Nanobody mutations against a YbhB/YbcL family protein

The target is a YbhB/YbcL family Raf kinase inhibitor-like protein from the Terrabacteria group.

Target sequence: MRTRLLAFRWSLTYLALAVVAGSLGCATAGTSPTVPLAAVRIQLTSPAFTTSGTLPTEYTCDGPDRSPPLSWSEPPPGTAAFVLLVEDPDAPGGIFTHWLLYDLPAATRSLPPAVPPDETLQSGARQGRNDFGTVGYRGPCPPPGRPHRYVFRLYALDRPTGLPPGAQRNEILRALEGHILAIGELVGTYGREPVR

Starting nanobody, numbered sequentially: DVQLVESGGGLVQPGGSLRLSCAASGDISSFVYIGWYRQAPGKQRELVATISGPDFIDYADSVKGRFTISRDNAKNTVYLQMNSLRPEDTAVYYCNAMYKRPGGKGTEYWGQGTLVTVSS

In silico complex, binder last:
């Protein structure tokens, strides 16, 4: 919990500072406001589930672990790339990473289902290592018990990360700092009932 | 078909220690997760500890700092080292795992359980 909250707090702080500096036309006087401001939002959706809805088993370990289809609204002007992170904040050991997909081209507005687990996609986008130790997407697989949330977070960036394929979560987060123009979020849930 | 066989349960005094073992018939490095649940009489089965992927470890709050999960991939065995045992740790302890072939449907496996009794 603390690690997820701290990382999320720092990320939101950078977002607010970046958006304020870019969107209001304020002079760059060498100071940054410390007060968080409203982030520019992208609408991130899936035809496969609604926000807070249950992910279909096709996209989970109880099925073939395909990535779900996604689509999003027009990003701000100046968007040069996107990063998509899919994470479980409800794991007791900290944030569990399911998908690290980065440097999607600026023209991208959707992803098909079943994005291949290649380090580099045909679009030129790259994929990092998830916490299962593999490249690409691996679906929700919470131990039997309470459902977990799976947060799909899309970042519009003013430049690509430039990271090589197979990057780790912390490298990607560092590359986002100061470059985020907008964020979209879609939250799915998934749970596996205990055997009684 | 995967088989999970627990061992190491028994009777122990409060403050004592036990080490549980779960021997798997498959390659445990290939499991999505493997770990331990427990069920006290009249209670629901609850998570104790799991290992997901190569080294992502979860513990229930009630056992953090007292229990340690580990595995030996060469022996296809997962261990639960239980220290500073309390009467409320009395339960049947079950090994649990998820196995999944790439592109296939995951299957959950349970062992038969091993009884741990902590009493003065």
């Amino acid at each position: 919990m603390r690690t997820r909250l701290l990382a999320f707090r720092w990320s939101l702080t950078y977002l607010a500072l970046a958006v304020v500096a870019g969107s209001l036309g304020c002079a760059t006087a060498g100071t940054s406001p410390t007060v968080p401001l409203a982030a520019v939002r992208i609408q991130l959706t899936s035809p496969a589930f609604t926000t807070s809805g249950t992910l279909p088993t096709e996209y989970t370990c109880d099925g073939p672990d395909r990535s779900p289809p996604l689509s999003w609204s027009e990003p701000p002007p100046g968007t040069a790339a996107f990063v998509l992170l899919v994470e479980d904040p409800d794991a007791p050991g900290g944030i569990f990473t399911h998908w690290l997909l980065y440097d999607l081209p600026a023209a991208t507005r959707s992803l098909p289902p079943a994005v291949p687990p290649d380090e580099t996609l045909q679009s030129g986008a790259r994929q990092g290592r998830n916490d299962f130790g593999t490249v690409g997407y691996r679906g929700p697989c919470p131990p039997p018990g309470r459902p977990h949330r799976y947060v799909f977070r899309l970042y519009a960036l003013d430049r690509p990360t430039g990271l090589p394929p197979g990057a780790q979560r912390n490298e990607i987060l560092r590359a986002l700092e100061g470059h985020i123009l907008a964020i979209g979020e879609l939250v799915g849930t998934y749970g596996r009932e205990p055997v009684r | 078909d995967v088989q999970l066989v627990e061992s190491g349960g028994g009777l122990v005094q409060p403050g004592g220690s036990l080490r549980l073992s779960c021997a798997a018939s498959g390659d445990i490095s290939s499991f999505v997760y493997i770990g331990w649940y427990r069920q006290a009489p009249g209670k629901q089965r609850e998570l104790v500890a799991t290992i997901s992927g190569p080294d992502f470890i979860d513990y229930a709050d009630s056992v953090k700092g007292r229990f340690t999960i580990s595995r030996d991939n060469a022996k296809n065995t997962v261990y639960l080292q239980m220290n500073s045992l309390r009467p409320e740790d009395t339960a049947v302890y079950y090994c649990n795992a998820m196995y999944k072939r790439p592109g296939g449907k995951g299957t959950e496996y349970w062992g038969q359980g091993t009884l741990v009794t902590v009493s003065s």

All structures and binding outcomes here are predicted by computation rather than measured.

The first mutant, E108Y, replaces a CDR3 glutamate that forms a salt bridge with target R192. Relative to the parent (the best design so far, here the starting one), it is predicted to be detrimental to binding. The mutant cannot be placed reliably on the target, perhaps because a neutral ring cannot replace the charge pair.

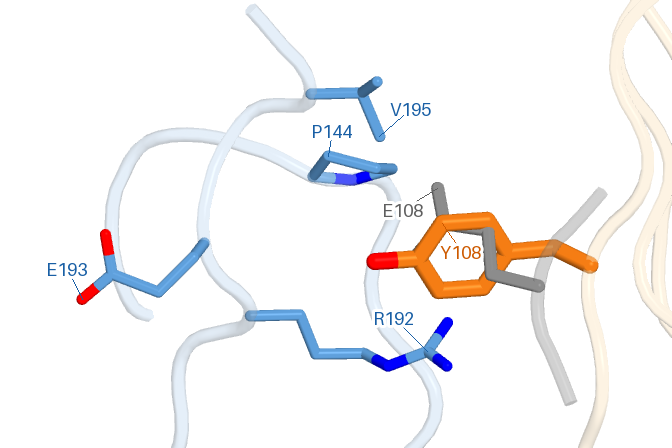
E108Y near target P144 and R192, with the old side chain gray, the new one orange and target residues blue. In every panel, a dashed line is a polar contact in that particular model; some don't hold up in repeat predictions, and the text doesn't count them.

D58E lengthens a CDR2 aspartate that rests against target P92 and hydrogen-bonds to the backbone of target G93. Carrying it, the nanobody is expected to bind more weakly than the parent. Its position is uncertain, but the charge is unchanged, so the extra methylene may overshoot the hydrogen bond.

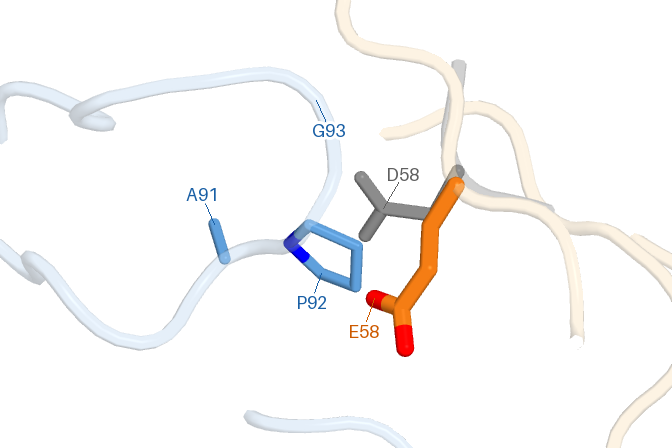
D58E beside target A91, P92 and G93.

E108A trims the CDR3 partner of target R192 to a methyl group. In this mutant, the modelled interaction is disfavoured. No dependable complex emerges. Since a small replacement suffers as well as a large one, the lost salt bridge is a likelier cause than crowding.

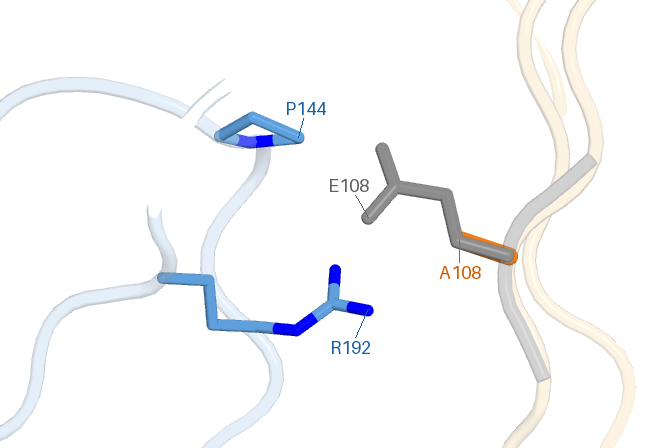
E108A with target P144 and R192.

S52I changes a CDR2 serine that touches target F96. Here the mutation greatly raises predicted binding, and the mutant becomes the parent. Isoleucine contacts both F96 and F132 of the target. Burying a nonpolar side chain against these rings probably outweighs the hydrogen bond lost between binder Y37 and the backbone of target P144.

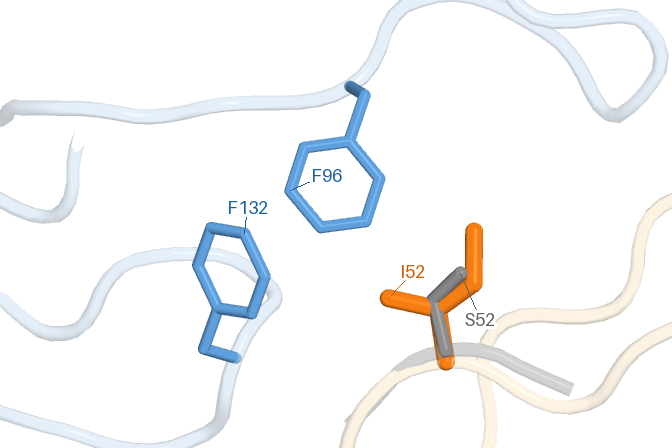
S52I beside target F96 and F132.

P54Y/E108W replaces a CDR2 proline lying against target F132 and G133, along with the glutamate paired with target R192. Given both mutations, computed binding drops sharply. The binding geometry is unresolved, and this mutant cannot separate the loss of the charge pair from the loss of the proline.

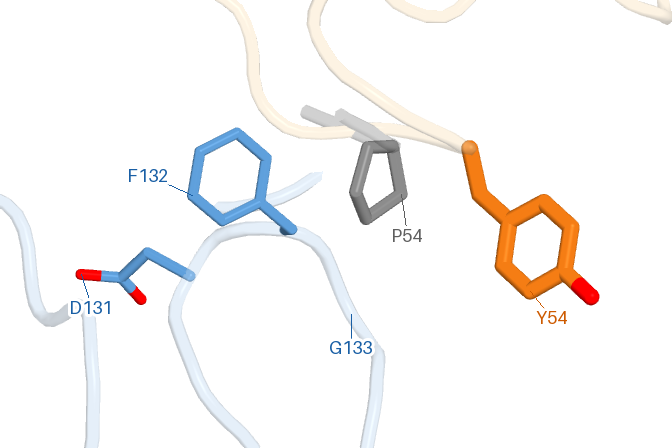
P54Y near target D131, F132 and G133.

P54R changes only that proline, next to target F132 and G133. Once it is introduced, the predicted interaction weakens greatly. There is no trustworthy model of the contacts, though a compact, rigid proline may shape CDR2 in a way that a long, charged arginine cannot.

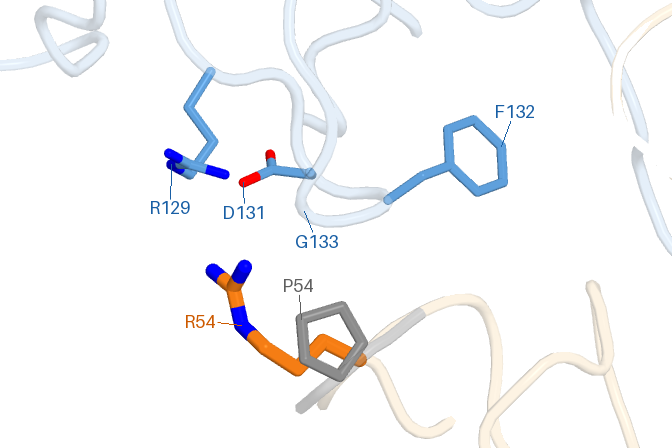
P54R with target R129, D131, F132 and G133.

Y33F removes the hydroxyl from a CDR1 tyrosine that contacts target C141 and hydrogen-bonds to target R192. It is predicted to be neutral for binding and is not kept. The ring still meets C141, which suggests that the lost hydrogen bond contributes little.

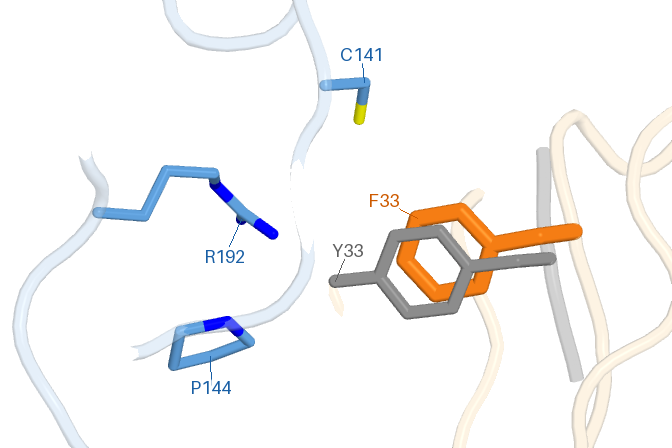
Y33F near target C141, P144 and R192.

E108W, now alone, puts an indole in place of the carboxylate that pairs with target R192. With it, the nanobody is expected to be a far weaker binder than the parent. Its placement is unreliable, but the result again points to a need for the negative charge.

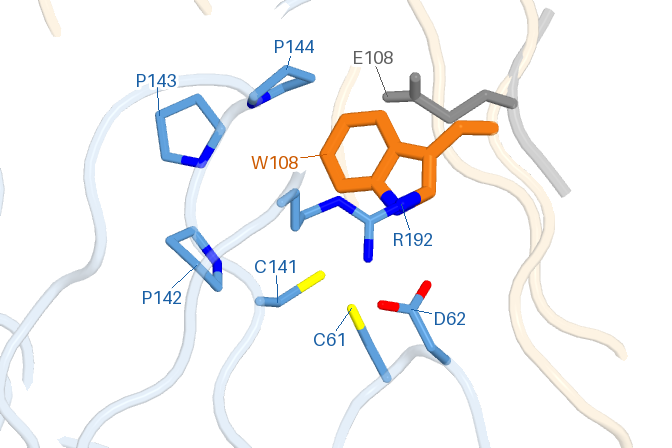
E108W among target C61, C141, P144 and R192.

F56W enlarges a CDR2 ring that sits against target A91, G93, G94, F96 and D131. In this mutant, the computed interaction is strongly favoured, and the mutation joins S52I in the parent. Tryptophan trades target A91 for I95, while binder K100 loses its packing against target C61. The broader ring probably covers more of this glycine-rich loop, where the backbone lies exposed.

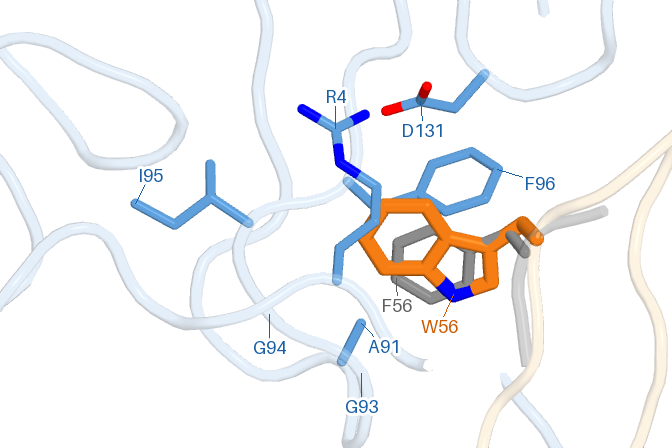
F56W against target G93, G94, I95, F96 and D131.

Y33Q/K105L alters the tyrosine that meets target C141 and R192, plus a CDR3 lysine touching target G63. Here the pair keeps predicted binding steady, and the parent stays. Binder Q33 only grazes C141, L105 reaches target G63 and P64, and binder G106 loses its hydrogen bond to target C61. Gains and losses may cancel, or all may be small.

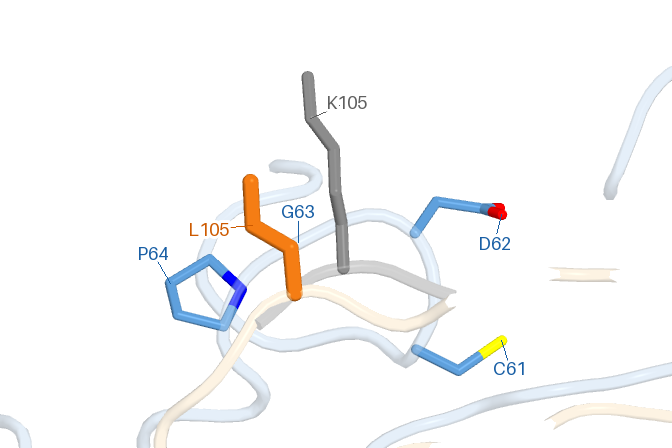
K105L near target G63 and P64.

G106R adds a side chain to a CDR3 glycine whose backbone hydrogen-bonds to that of target C61. Given this mutation, modelled binding drops steeply. Arginine forms a salt bridge with target D62 but sits near the positive target R192. Binder K100 regains packing against C61 yet loses its salt bridge to target D65, and binder M98 leaves target C141. Repulsion and a displaced loop probably cost more than the new pair earns.

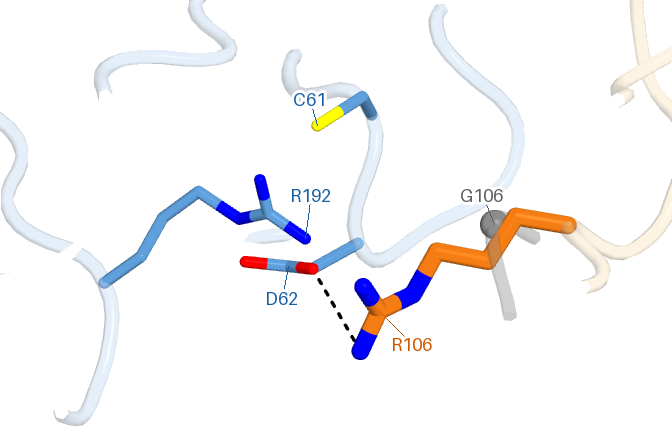
G106R with target C61, D62 and R192.

Y59R/G104T changes a CDR2 tyrosine that skims target P92 and a CDR3 glycine that skims target G63 and P64. Once both are introduced, the predicted interaction strengthens, and both pass into the parent. The new residues remain just as peripheral, so the contacts do not explain the gain, and neither mutation can be credited alone.

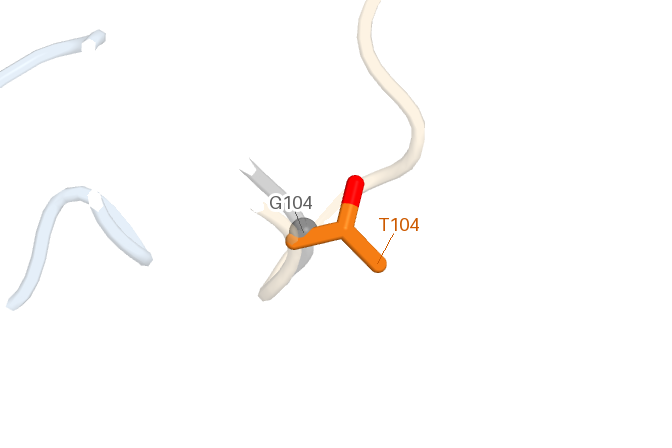
G104T, with no target residue close enough to be drawn.

W56V shrinks the CDR2 tryptophan that spans target G93 to F96 and D131. It is predicted to be highly detrimental to binding. The nanobody finds no well-defined position, plausibly because valine, although hydrophobic, is too small to cover the loop.

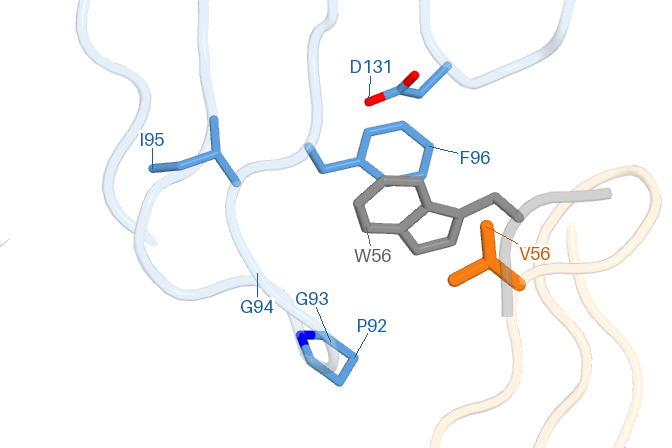
W56V near target G93, G94, I95, F96 and D131.

G106P replaces the glycine bonded to the backbone of target C61. Carrying it, the nanobody is expected to bind less well than the parent. Proline touches target D62, but the backbone bond is gone, as are contacts from binder Y33, K64 and K105 to target C141, P92 and D62, respectively. Proline has no amide hydrogen and, like arginine, may prevent the close approach that glycine allows.

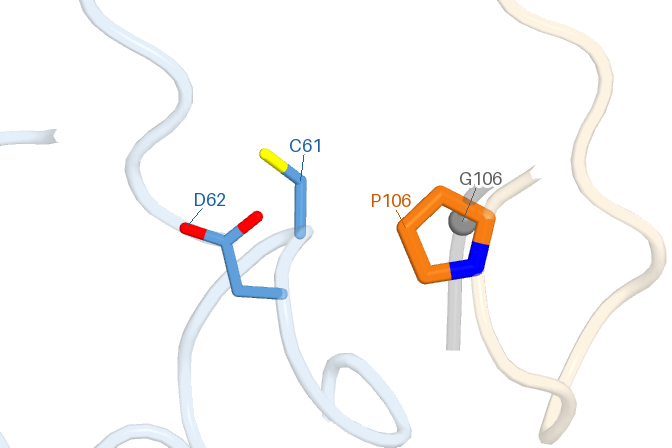
G106P beside target C61 and D62.

T104S removes a methyl group from a CDR3 residue at the fringe of target G63 and P64. In this mutant, the modelled interaction is essentially unaffected, and the parent keeps threonine. Serine makes equally little contact, and the loss of a hydrogen bond from binder framework K64 to the backbone of target P92 appears tolerable.

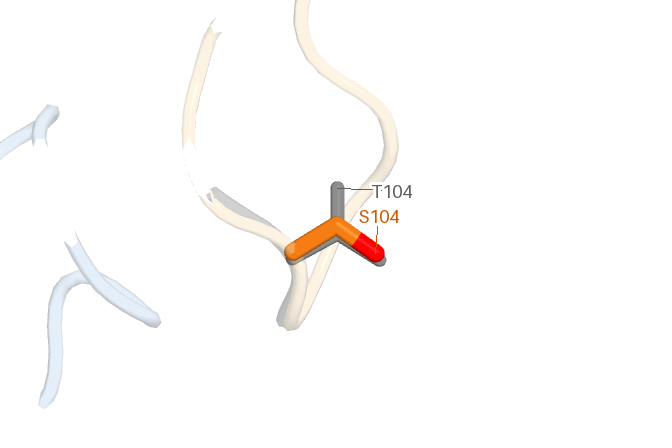
T104S, with no target residue near enough to show.

D58W/G106I puts bulky side chains at two positions that hydrogen-bond to the target backbone, at G93 and C61 respectively. Here the pair lowers predicted binding severely. The complex is too uncertain to read contacts from; both bonds may be disrupted, but the share of each mutation is unknown.

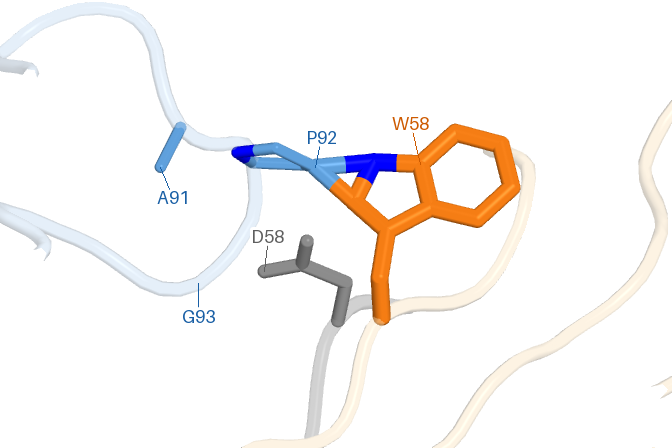
D58W near target A91, P92 and G93.

D58F changes only the aspartate that engages target P92 and G93. Given this mutation, computed binding falls a long way. Phenylalanine still lies against P92 but cannot hydrogen-bond to G93, and binder K64 loses its bond to P92. Together with D58E, this suggests that both the polarity and the short reach of aspartate matter.

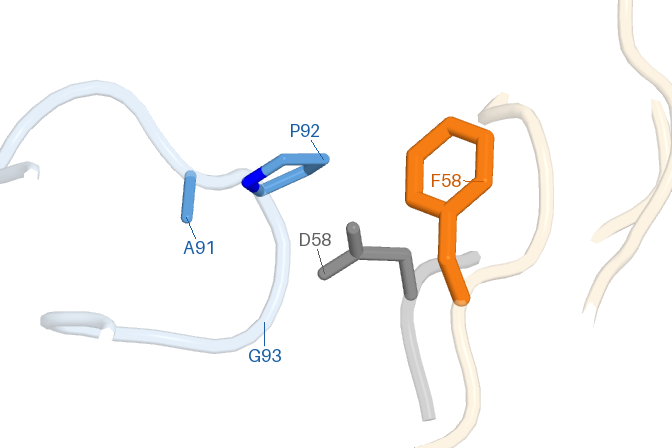
D58F beside target A91, P92 and G93.

K100D reverses the charge of a CDR3 lysine that forms a salt bridge with target D65 and hydrogen-bonds to the backbone of target C61 and G63. Once it is introduced, the predicted interaction weakens. Aspartate pairs with target R138, but this apparently cannot offset the lost bonds and the repulsion from D65.

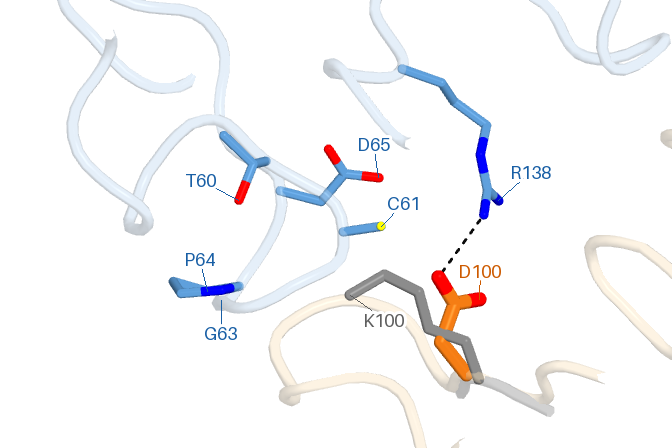
K100D among target C61, G63, D65 and R138.

The best design overall is S52I/F56W/Y59R/G104T, which has a confidently modelled interface and is predicted to bind far better than the starting nanobody.

Final sequence: DVQLVESGGGLVQPGGSLRLSCAASGDISSFVYIGWYRQAPGKQRELVATIIGPDWIDRADSVKGRFTISRDNAKNTVYLQMNSLRPEDTAVYYCNAMYKRPGTKGTEYWGQGTLVTVSS

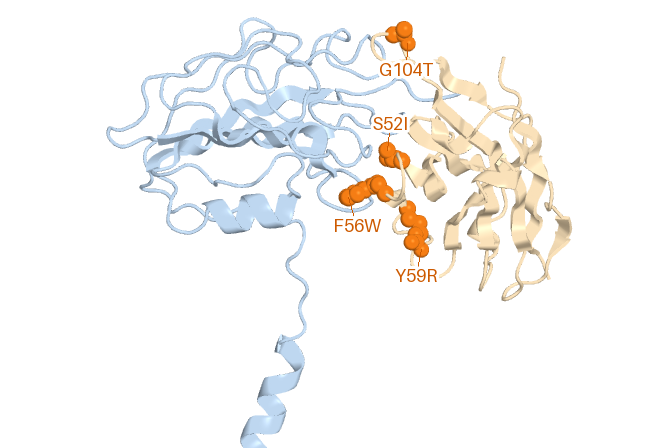
The final complex, with the target pale blue, the binder pale orange and the side chains of S52I/F56W/Y59R/G104T as orange spheres.

The predictions favour a binder whose CDR2 brings nonpolar surface to target F96, F132 and the neighbouring glycine-rich loop: a branched hydrophobic residue at 52, a large aromatic at 56 and the proline retained at 54. They also favour closely matched polar contacts, with a short aspartate at 58 for the backbone of target G93, lysine at 100 for target D65, glycine at 106 for the backbone of target C61, and glutamate at 108 for target R192. Binder positions 33, 104 and 105 appear more tolerant, and R59 with T104 helps for reasons that remain unclear. The predictions argue against shrinking 56, lengthening 58 or making it aromatic, placing arginine at 54, adding a side chain at 106, reversing the charge at 100 or removing it at 108. A new salt bridge is not expected to pay when it breaks existing bonds and brings like charges together.